# Reading a Helix-and-Loop Site on a Plant Protein Domain

A tryptophan is the most distinctive residue of this site: a broad aromatic side chain on a helix, with a tyrosine, a histidine and two lysines nearby. The target is the At2g29880-like C-terminal domain-containing protein from Brassiceae, and the binder is an antibody Fv with a heavy and a light chain. Numbering runs sequentially along each chain. The structures and every effect on binding described here are a prediction model's presumably reasonable guesses; nothing has been measured.

Target sequence: MIGVSTNFMNLMQQREERHQKEAEEREAEKRKNNVWDAIKEIPDLEQDICYDAVTEIHALKMKDVFLRMTVEERLGWIRRNV

Starting design, heavy and light chains: VH: EVQLVQSGPELKKPGASVKVSCKASGYTDTDDPVNWVRQAPGQGLEWMGWILILIGKPTYADDFKGRFVFSLDTSVSTAYLQISSLKAEDTAVYYCERGEEFSNWGQGTLVTVSS VL: DIQVTQSPSSLSASVGDRVTITCITSTDVELYINWYQQKPGKVPKLLISGATTLQPGVPSRFSGSGSGTDFTLTISSLQPEDVATYYCLQDIYLPFTFGQGTKVEIK

Backbone model:
Amino acid sequence: MIGVSTNFMNLMQQREERHQKEAEEREAEKRKNNVWDAIKEIPDLEQDICYDAVTEIHALKMKDVFLRMTVEERLGWIRRNV
Amino acid sequence: EVQLVQSGPELKKPGASVKVSCKASGYTDTDDPVNWVRQAPGQGLEWMGWILILIGKPTYADDFKGRFVFSLDTSVSTAYLQISSLKAEDTAVYYCERGEEFSNWGQGTLVTVSS
Amino acid sequence: DIQVTQSPSSLSASVGDRVTITCITSTDVELYINWYQQKPGKVPKLLISGATTLQPGVPSRFSGSGSGTDFTLTISSLQPEDVATYYCLQDIYLPFTFGQGTKVEIK
């Protein structure tokens, strides 16, 4: 939302605040999105498979990559690597 | 910054049990595992396994399946290593470790098992 | 399990000498080798991560190289404070495995 009377300094401050807020939101979203919850979004996985997947994802350092995958990609990765 | 403080040294007889604690102070990422590493006197470092904090799932290296149990009490930010049916060969320093690339170590806990 | 073999098991060198320690893995671990220094009675200290990345506060005389299965830690000019045991660790494939260690002494 852009204010009607915003001068240049107020506009630059608003841009900086939006940048900071977006960075904070990304960090908060990463904390909310964890590997276990991402795996549980995949329907019909056996519990032991889910545990093995969490373990392999951490060992292979795939946490951030896995969280960026779609559910279909996650299932494919698990089928190939777990 | 995370500091790991382990419980003090233990002197035990064969057949007893011991529980080593590892308390984290400061902020910790719940996705980070807690690693346990053994070092027998005059010997090298040996990865025993880890426990994933988020789900409480331990993984043990083959030599540590059985008498060694990892556990957590997240209400006090503490991980535990319990060793049952202690043998003389369990005499070692036991380290907990948290962090990427094994970069953040507790001070170690000497467990001595002697008749 | 991935075997991680360090050589030599021990070495003795003079102050100012170039020292090399090797770490050979039984399977390709890409760049996932870390190097640690442990002085008697102290906890291990990370020196090099990812085969080549020098950690903050570690003197520049330490360097790491290699990829795949063959890795080297180099101390370009050995100093008295470098007397320690050095370990490599592969930290990508379970179970994670340390090399057996290399004890470095001054002549």
């Amino acid at each position: 939302m852009i204010g009607v009377s915003t001068n240049f300094m107020n506009l630059m401050q608003q841009r900086e605040e939006r940048h900071q807020k977006e960075a904070e939101e990304r960090e908060a979203e990463k904390r909310k999105n964890n590997v276990w919850d991402a795996i549980k979004e995949i329907p019909d996985l056996e519990q032991d498979i889910c545990y093995d997947a969490v373990t392999e994802i951490h060992a292979l350092k795939m946490k951030d990559v896995f969280l960026r995958m779609t559910v279909e990609e996650r299932l494919g990765w698990i089928r190939r690597n777990v | 910054e995370v500091q790991l403080v382990q419980s003090g040294p233990e002197l035990k007889k064969p057949g007893a049990s011991v529980k080593v604690s590892c308390k984290a102070s400061g902020y910790t990422d719940t996705d980070d595992p807690v690693n346990w590493v053994r070092q027998a006197p005059g010997q090298g470092l040996e990865w025993m396994g880890w426990i994933l904090i988020l789900i409480g799932k331990p993984t043990y290296a083959d030599d540590f399946k059985g008498r060694f149990v990892f556990s957590l009490d997240t209400s006090v930010s503490t991980a535990y290593l319990q060793i049952s049916s202690l043998k003389a060969e369990d005499t070692a320093v036991y380290y907990c470790e948290r962090g990427e690339e094994f970069s953040n170590w507790g001070q170690g806990t000497l467990v001595t098992v002697s008749s | 399990d991935i075997q991680v073999t360090q050589s030599p098991s021990s070495l003795s060198a003079s102050v100012g000498d170039r020292v090399t320690i090797t770490c050979i893995t039984s399977t390709d671990v890409e760049l996932y080798i870390n190097w640690y220094q442990q002085k008697p009675g102290k906890v291990p200290k990370l020196l090099i991560s990812g085969a080549t990345t020098l950690q903050p506060g570690v003197p520049s005389r330490f360097s790491g190289s290699g990829s795949g299965t063959d890795f080297t830690l180099t101390i370009s000019s050995l100093q008295p404070e470098d007397v320690a045991t050095y370990y490599c660790l592969q930290d990508i494939y379970l179970p994670f495995t340390f090399g057996q260690g290399t004890k470095v002494e001054i002549k």

The tryptophan is target Trp36. In the starting design, heavy Leu54 and Ile55 lie against it, and Ile55 also reaches target Tyr51 and Val54. Heavy Trp50 and Leu52 cover the helix around target His58, while heavy Asp31 pairs with target Lys63. The light chain covers target Ala59, Leu60 and Lys61, with Asp91 forming a salt bridge to Lys61. Each mutant below is compared with the running best, which at first is this design.

## Heavy CDR-H2 and CDR-H1, from Trp36 to Lys63

The first mutant carries I55F in heavy CDR-H2. The old Ile55 sits against target Trp36, Tyr51 and Val54, a largely nonpolar patch. Predicted affinity decreases, and the starting design remains the running best. The model does not place Phe55 reliably, so its contacts cannot be read. A likely reason is size: the aromatic ring is bulkier than isoleucine and may not fit the same space.

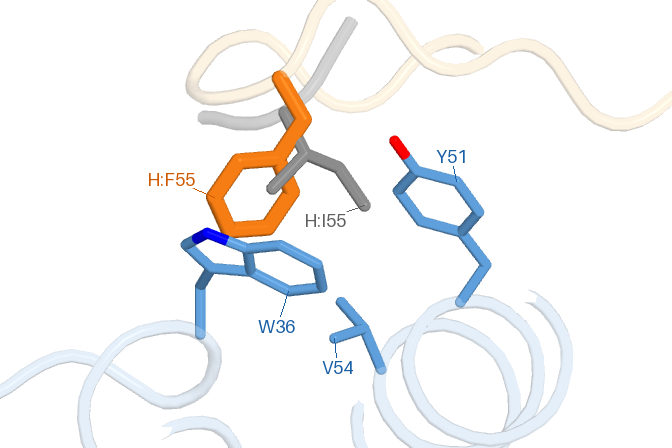
Heavy I55F, with the old side chain in gray, the new one in orange and target Trp36, Tyr51 and Val54 in blue. Only one of the repeated predictions is pictured each time, with dashes for its possible hydrogen bonds; some don't hold up in repeat predictions, and the text doesn't count them.

The next replacement is the neighboring G56A, also in CDR-H2. Gly56 has no steady contact with the target. The mutant is predicted to bind more tightly, and A56 is carried forward. Ala56 does not touch the target steadily either. Elsewhere, heavy Asp31 gains a hydrogen bond to target His58, while heavy Ile55 loses its contact with target Val54. The added polar contact may help, but these mixed changes do not fully explain the gain.

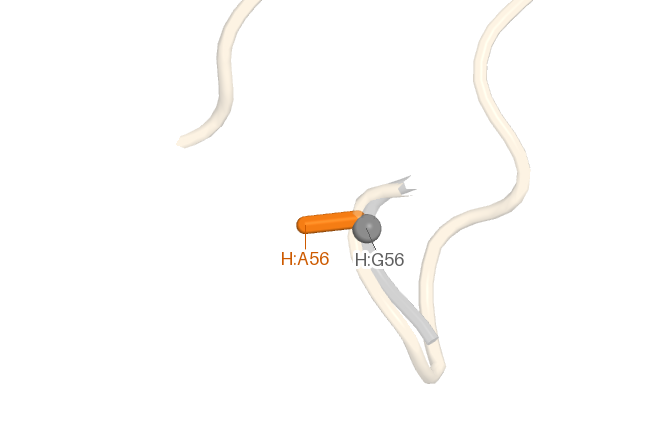
Heavy G56A, with no target residue close enough to be drawn.

In heavy CDR-H1, T30D/D31L changes two adjacent residues. Thr30 only grazes target Glu27. Asp31 lies against target Asn34 and Lys63 and hydrogen-bonds to target His58 through both its backbone and its side chain. The predicted effect is strongly negative, so the running best stands. Neither new side chain has a dependable position. The pair puts an acid near acidic Glu27 and removes one near basic Lys63, so unfavorable charge is a plausible cause, though the two replacements cannot be separated.

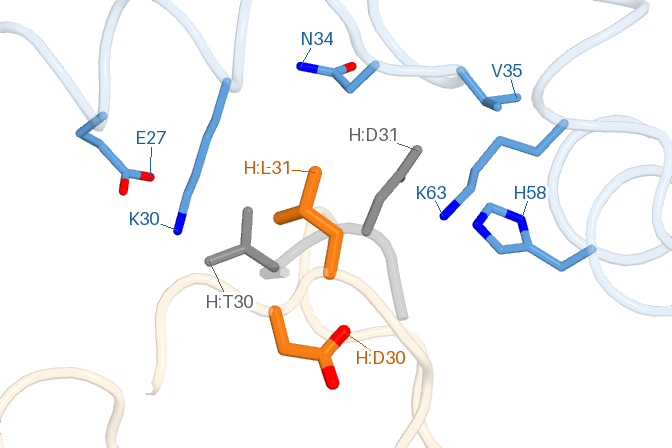
Heavy T30D/D31L, with target Glu27, Lys30, Asn34, Val35, His58 and Lys63 drawn.

## Light CDR-L3, and heavy Thr59 near Thr55

The light-chain mutant D91S/I92L alters the center of CDR-L3. Asp91 makes a salt bridge to target Lys61 and a hydrogen bond to it from its own backbone; Ile92 rests on target Leu60 and Lys61. This mutant is predicted to bind much more weakly and is not kept. The positions of Ser91 and Leu92 are both unclear. Serine has no charge to offer Lys61, which may account for part of the loss, but Leu92 changes at the same time.

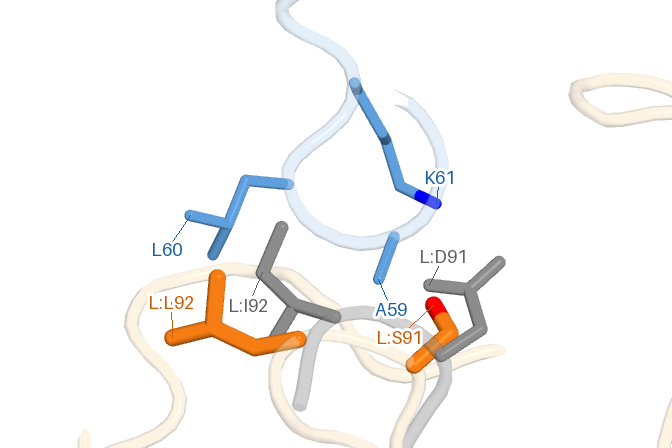
Light D91S/I92L, with target Ala59, Leu60 and Lys61 drawn.

With Asp91 restored, I92D tests its neighbor alone. Ile92 offers a nonpolar surface to target Leu60 and to the side chain of target Lys61. Predicted affinity decreases sharply, and the running best is unchanged. No contacts can be assigned to Asp92 with any certainty. The probable problem is polarity: a charged side chain is a poor partner for Leu60, even with a lysine close by.

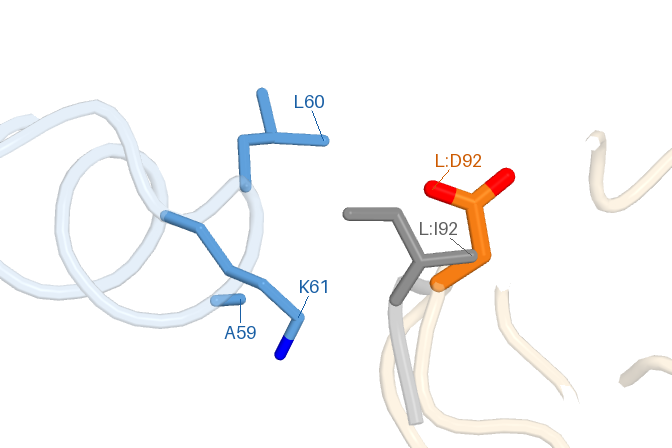
Light I92D, with target Ala59, Leu60 and Lys61 drawn.

Back in heavy CDR-H2, the replacement is T59I. Thr59 makes only a slight contact with target Thr55. The mutant is predicted to bind more weakly, and Thr59 stays. The model gives no reliable placement for Ile59. Isoleucine lacks threonine's hydroxyl, so a nonpolar group beside polar Thr55 may be less welcome.

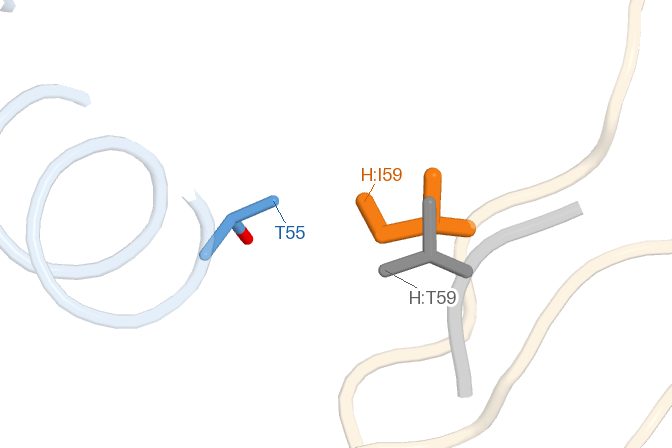
Heavy T59I, with target Thr55 drawn.

Light F96V shortens a side chain at the end of CDR-L3. Phe96 lies against target Ala59. The predicted effect is strongly negative, leaving the running best as it was. Val96 cannot be positioned with confidence. Valine is smaller and not aromatic, so it probably covers less of the surface that Phe96 fills.

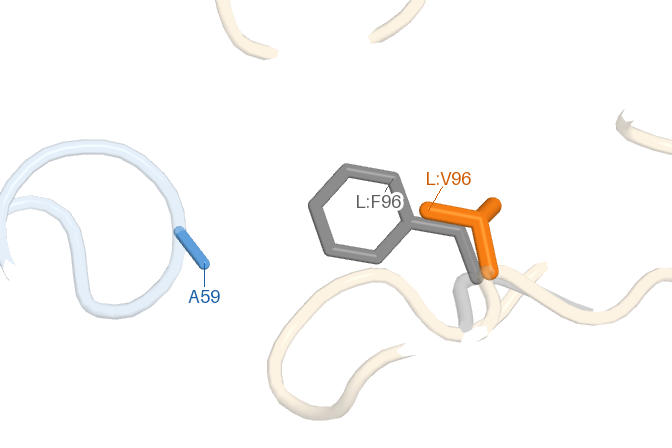
Light F96V, with target Ala59 drawn.

The mutant D91A/I92T returns to the light-chain pair. Asp91 again holds target Lys61 by charge and by a backbone hydrogen bond, and Ile92 again covers target Leu60 and Lys61. Predicted affinity drops by a large margin, and neither replacement is adopted. The contacts of Ala91 and Thr92 remain unresolved. Alanine removes the charge and threonine is more polar than isoleucine; either could hurt, and this mutant does not tell them apart.

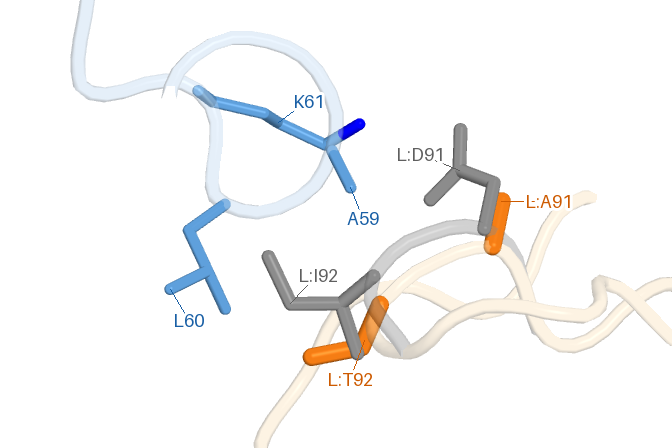
Light D91A/I92T, with target Ala59, Leu60 and Lys61 drawn.

Another version of the pair is D91N/I92M. Here Asn91 is close in size to the aspartate that bridges to target Lys61, and Met92 stays nonpolar where Ile92 meets target Leu60 and Lys61. Even so, the mutant is predicted to bind far more weakly, and the running best stands. Neither side chain settles into a trustworthy position. Asparagine is neutral, so the missing charge opposite Lys61 is a reasonable suspect, although Met92 may contribute.

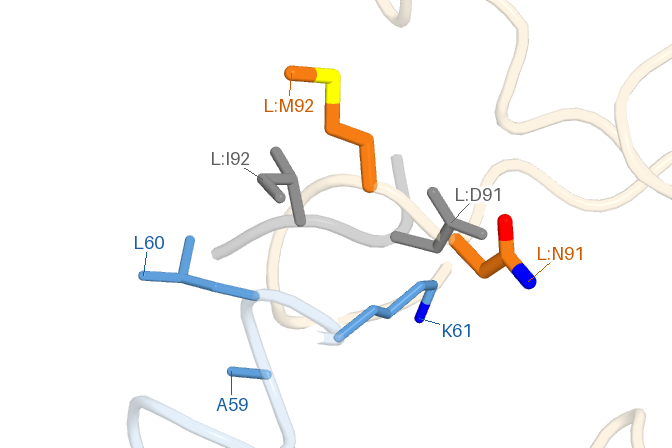
Light D91N/I92M, with target Ala59, Leu60 and Lys61 drawn.

## Heavy loops around Tyr51, Asn34 and His58

The mutant K57Y/G99S joins a CDR-H2 replacement to one in CDR-H3. Lys57 lies against target Tyr51, while Gly99 has no steady contact. The predicted effect is strongly positive, and both Y57 and S99 join A56 in the running best. Tyr57 still lies against Tyr51, and Ser99 touches nothing steadily. Heavy Asp31 loses its hydrogen bond to target His58 and its firm contacts with target Asn34 and Lys63. An aromatic partner for Tyr51 may outweigh that loss, but the credit cannot be divided between the two replacements.

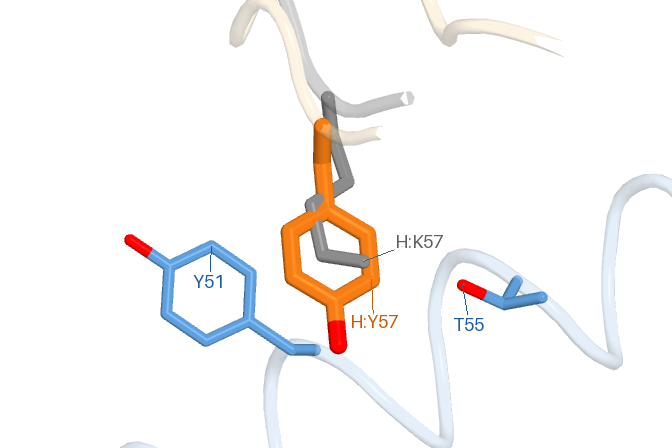
Heavy K57Y, with target Tyr51 and Thr55 drawn.

D31K/I55L changes both heavy CDR-H1 and CDR-H2. In the new running best, Asp31 makes only light contact with target Asn34, His58 and Lys63, and Ile55 covers target Trp36 and Tyr51. The mutant is predicted to bind much more weakly, so both old residues stay. Lys31 and Leu55 have no dependable placement. A positive charge near Lys63 would be expected to repel it, yet the share owed to Leu55 is unknown.

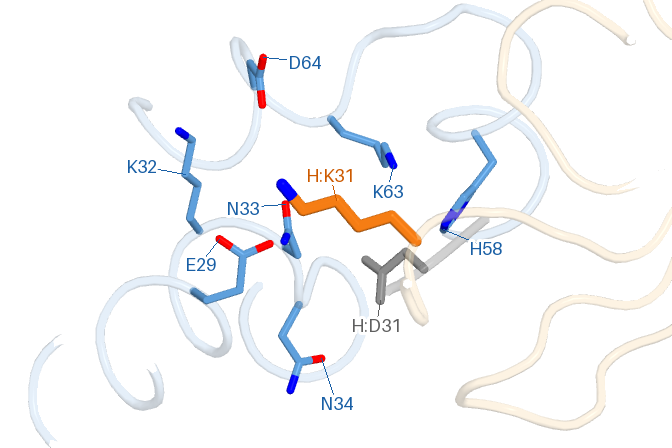
Heavy D31K, with target Glu29, Lys32, Asn33, Asn34, His58, Lys63 and Asp64 drawn.

The CDR-H2 mutant L52V/L54K replaces two leucines. Leu52 lies against target Val54 and His58, and Leu54 against target Asn34. Predicted affinity decreases greatly, and neither replacement is retained. Val52 keeps His58 but loses Val54. Lys54 still reaches Asn34, adds Trp36 and forms a salt bridge with target Asp37; heavy Asp31 also regains contact with Asn34. Valine's smaller size may cost something, but the contacts gained do not explain so large a drop.

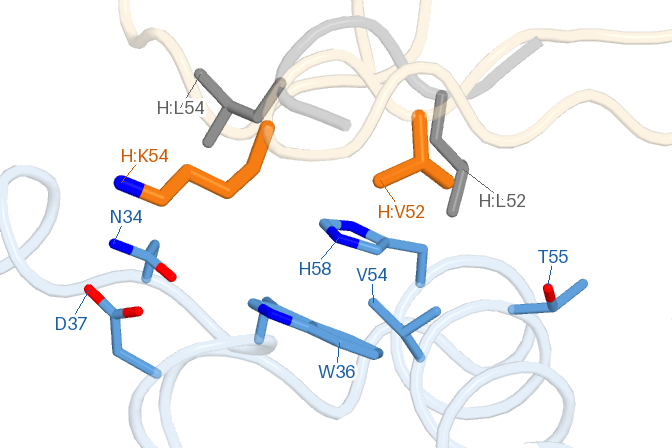
Heavy L52V/L54K, with target Asn34, Trp36, Asp37, Val54, Thr55 and His58 drawn.

P33A is a single replacement in heavy CDR-H1. Pro33 brushes target His58 and does little else at the interface. The mutant is predicted to bind more tightly, and A33 joins A56, Y57 and S99. Ala33 has no steady contact of its own. Heavy Asp31, however, again lies against target Asn34, hydrogen-bonds to His58 and makes a backbone hydrogen bond to Lys63. The smaller residue may leave Asp31 better able to engage this polar group.

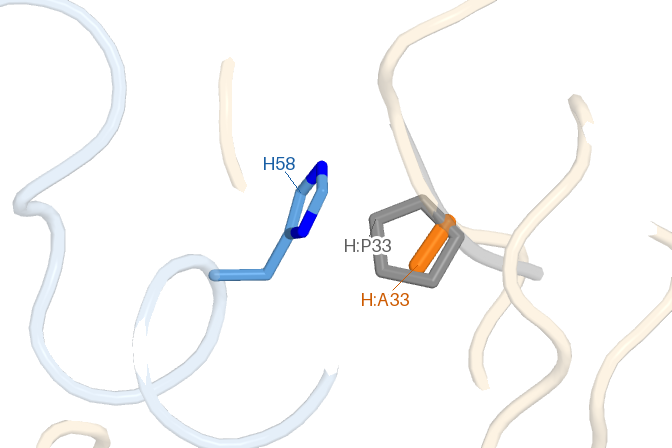
Heavy P33A, with target His58 drawn.

## Light Tyr93 and the heavy CDR-H2 contacts

Light Y93F removes a hydroxyl from CDR-L3. Tyr93 lies against target Leu60. Predicted affinity is essentially unchanged, so Tyr93 is kept. Phe93 covers Leu60 in the same way, suggesting that the aromatic ring matters here more than the hydroxyl.

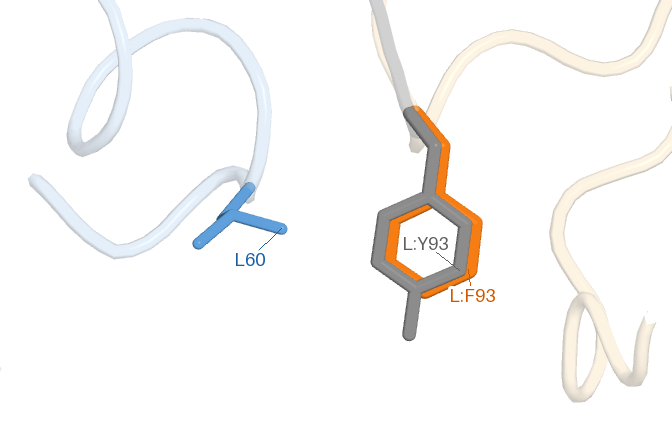
Light Y93F, with target Leu60 drawn.

Heavy I55V revisits the residue facing target Trp36 and Tyr51. The predicted effect is close to neutral, and Ile55 remains. Val55 still touches Trp36 but no longer Tyr51. Valine is slightly smaller and equally nonpolar, which may be enough at this position.

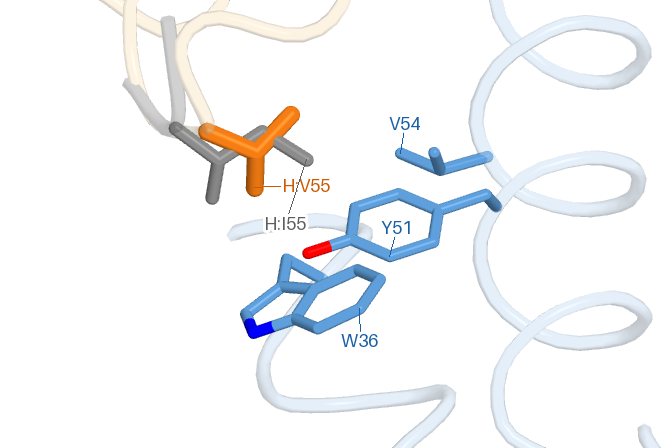
Heavy I55V, with target Trp36, Tyr51 and Val54 drawn.

Heavy T59S trims the residue that lightly touches target Thr55. The mutant is predicted to bind about as well as the running best, which keeps Thr59. Ser59 makes the same light contact. Both residues carry a hydroxyl, consistent with a small polar side chain suiting this spot.

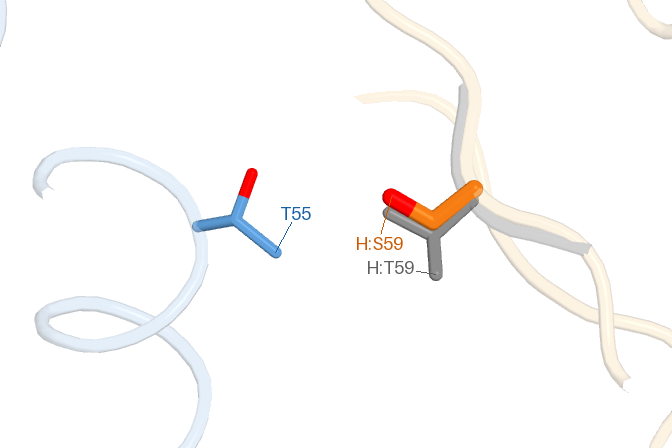
Heavy T59S, with target Thr55 drawn.

## The best design and what this target wants

The overall best is the running best after P33A. It carries P33A/G56A/K57Y/G99S in the heavy chain and an unchanged light chain, and is predicted to bind far more tightly than the starting design.

Best design, heavy and light chains: VH: EVQLVQSGPELKKPGASVKVSCKASGYTDTDDAVNWVRQAPGQGLEWMGWILILIAYPTYADDFKGRFVFSLDTSVSTAYLQISSLKAEDTAVYYCERSEEFSNWGQGTLVTVSS VL: DIQVTQSPSSLSASVGDRVTITCITSTDVELYINWYQQKPGKVPKLLISGATTLQPGVPSRFSGSGSGTDFTLTISSLQPEDVATYYCLQDIYLPFTFGQGTKVEIK

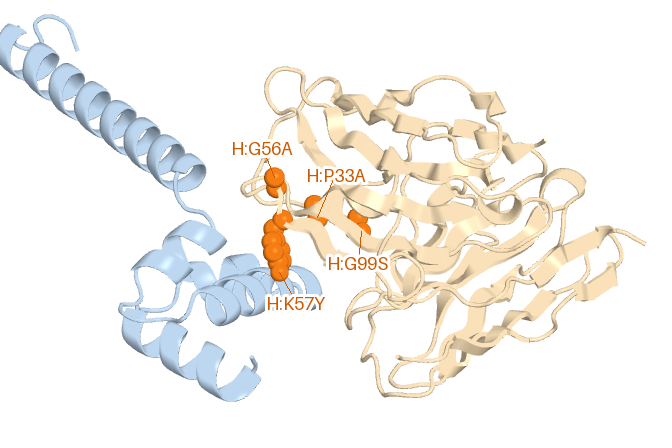
The whole final complex, with the target in pale blue, the binder in pale orange and the side chains that differ from the start as orange spheres.

The predictions favor a binder that meets two lysines with acids and the helix surfaces with nonpolar or aromatic side chains. Around target Lys63, the best design places heavy Asp29 and Glu100 in salt bridges, while Asp31 also bonds to His58 and the backbone of Val35. Neither Asp29 nor Glu100 is varied. Losing the acid at 31 coincides with large predicted losses, but always beside another replacement.

On the light chain, Asp91 is best kept opposite Lys61, with the same caution, since Ile92 changes each time Asp91 does. Position 92 should avoid a negative charge, as I92D shows alone. Position 93 accepts either tyrosine or phenylalanine against Leu60, and position 96 favors phenylalanine over valine against Ala59.

In heavy CDR-H2, position 55 wants a modest nonpolar side chain facing Trp36: isoleucine or valine, not phenylalanine, with leucine unresolved. Leu52 and Leu54 are safer kept, though their separate roles are unknown. Tyr57 suits Tyr51, but its benefit is not separated from that of Ser99. Position 59 favors threonine or serine over isoleucine. Finally, alanine at 33 and 56 shows that residues without steady target contacts can still improve predicted binding, perhaps through their neighbors.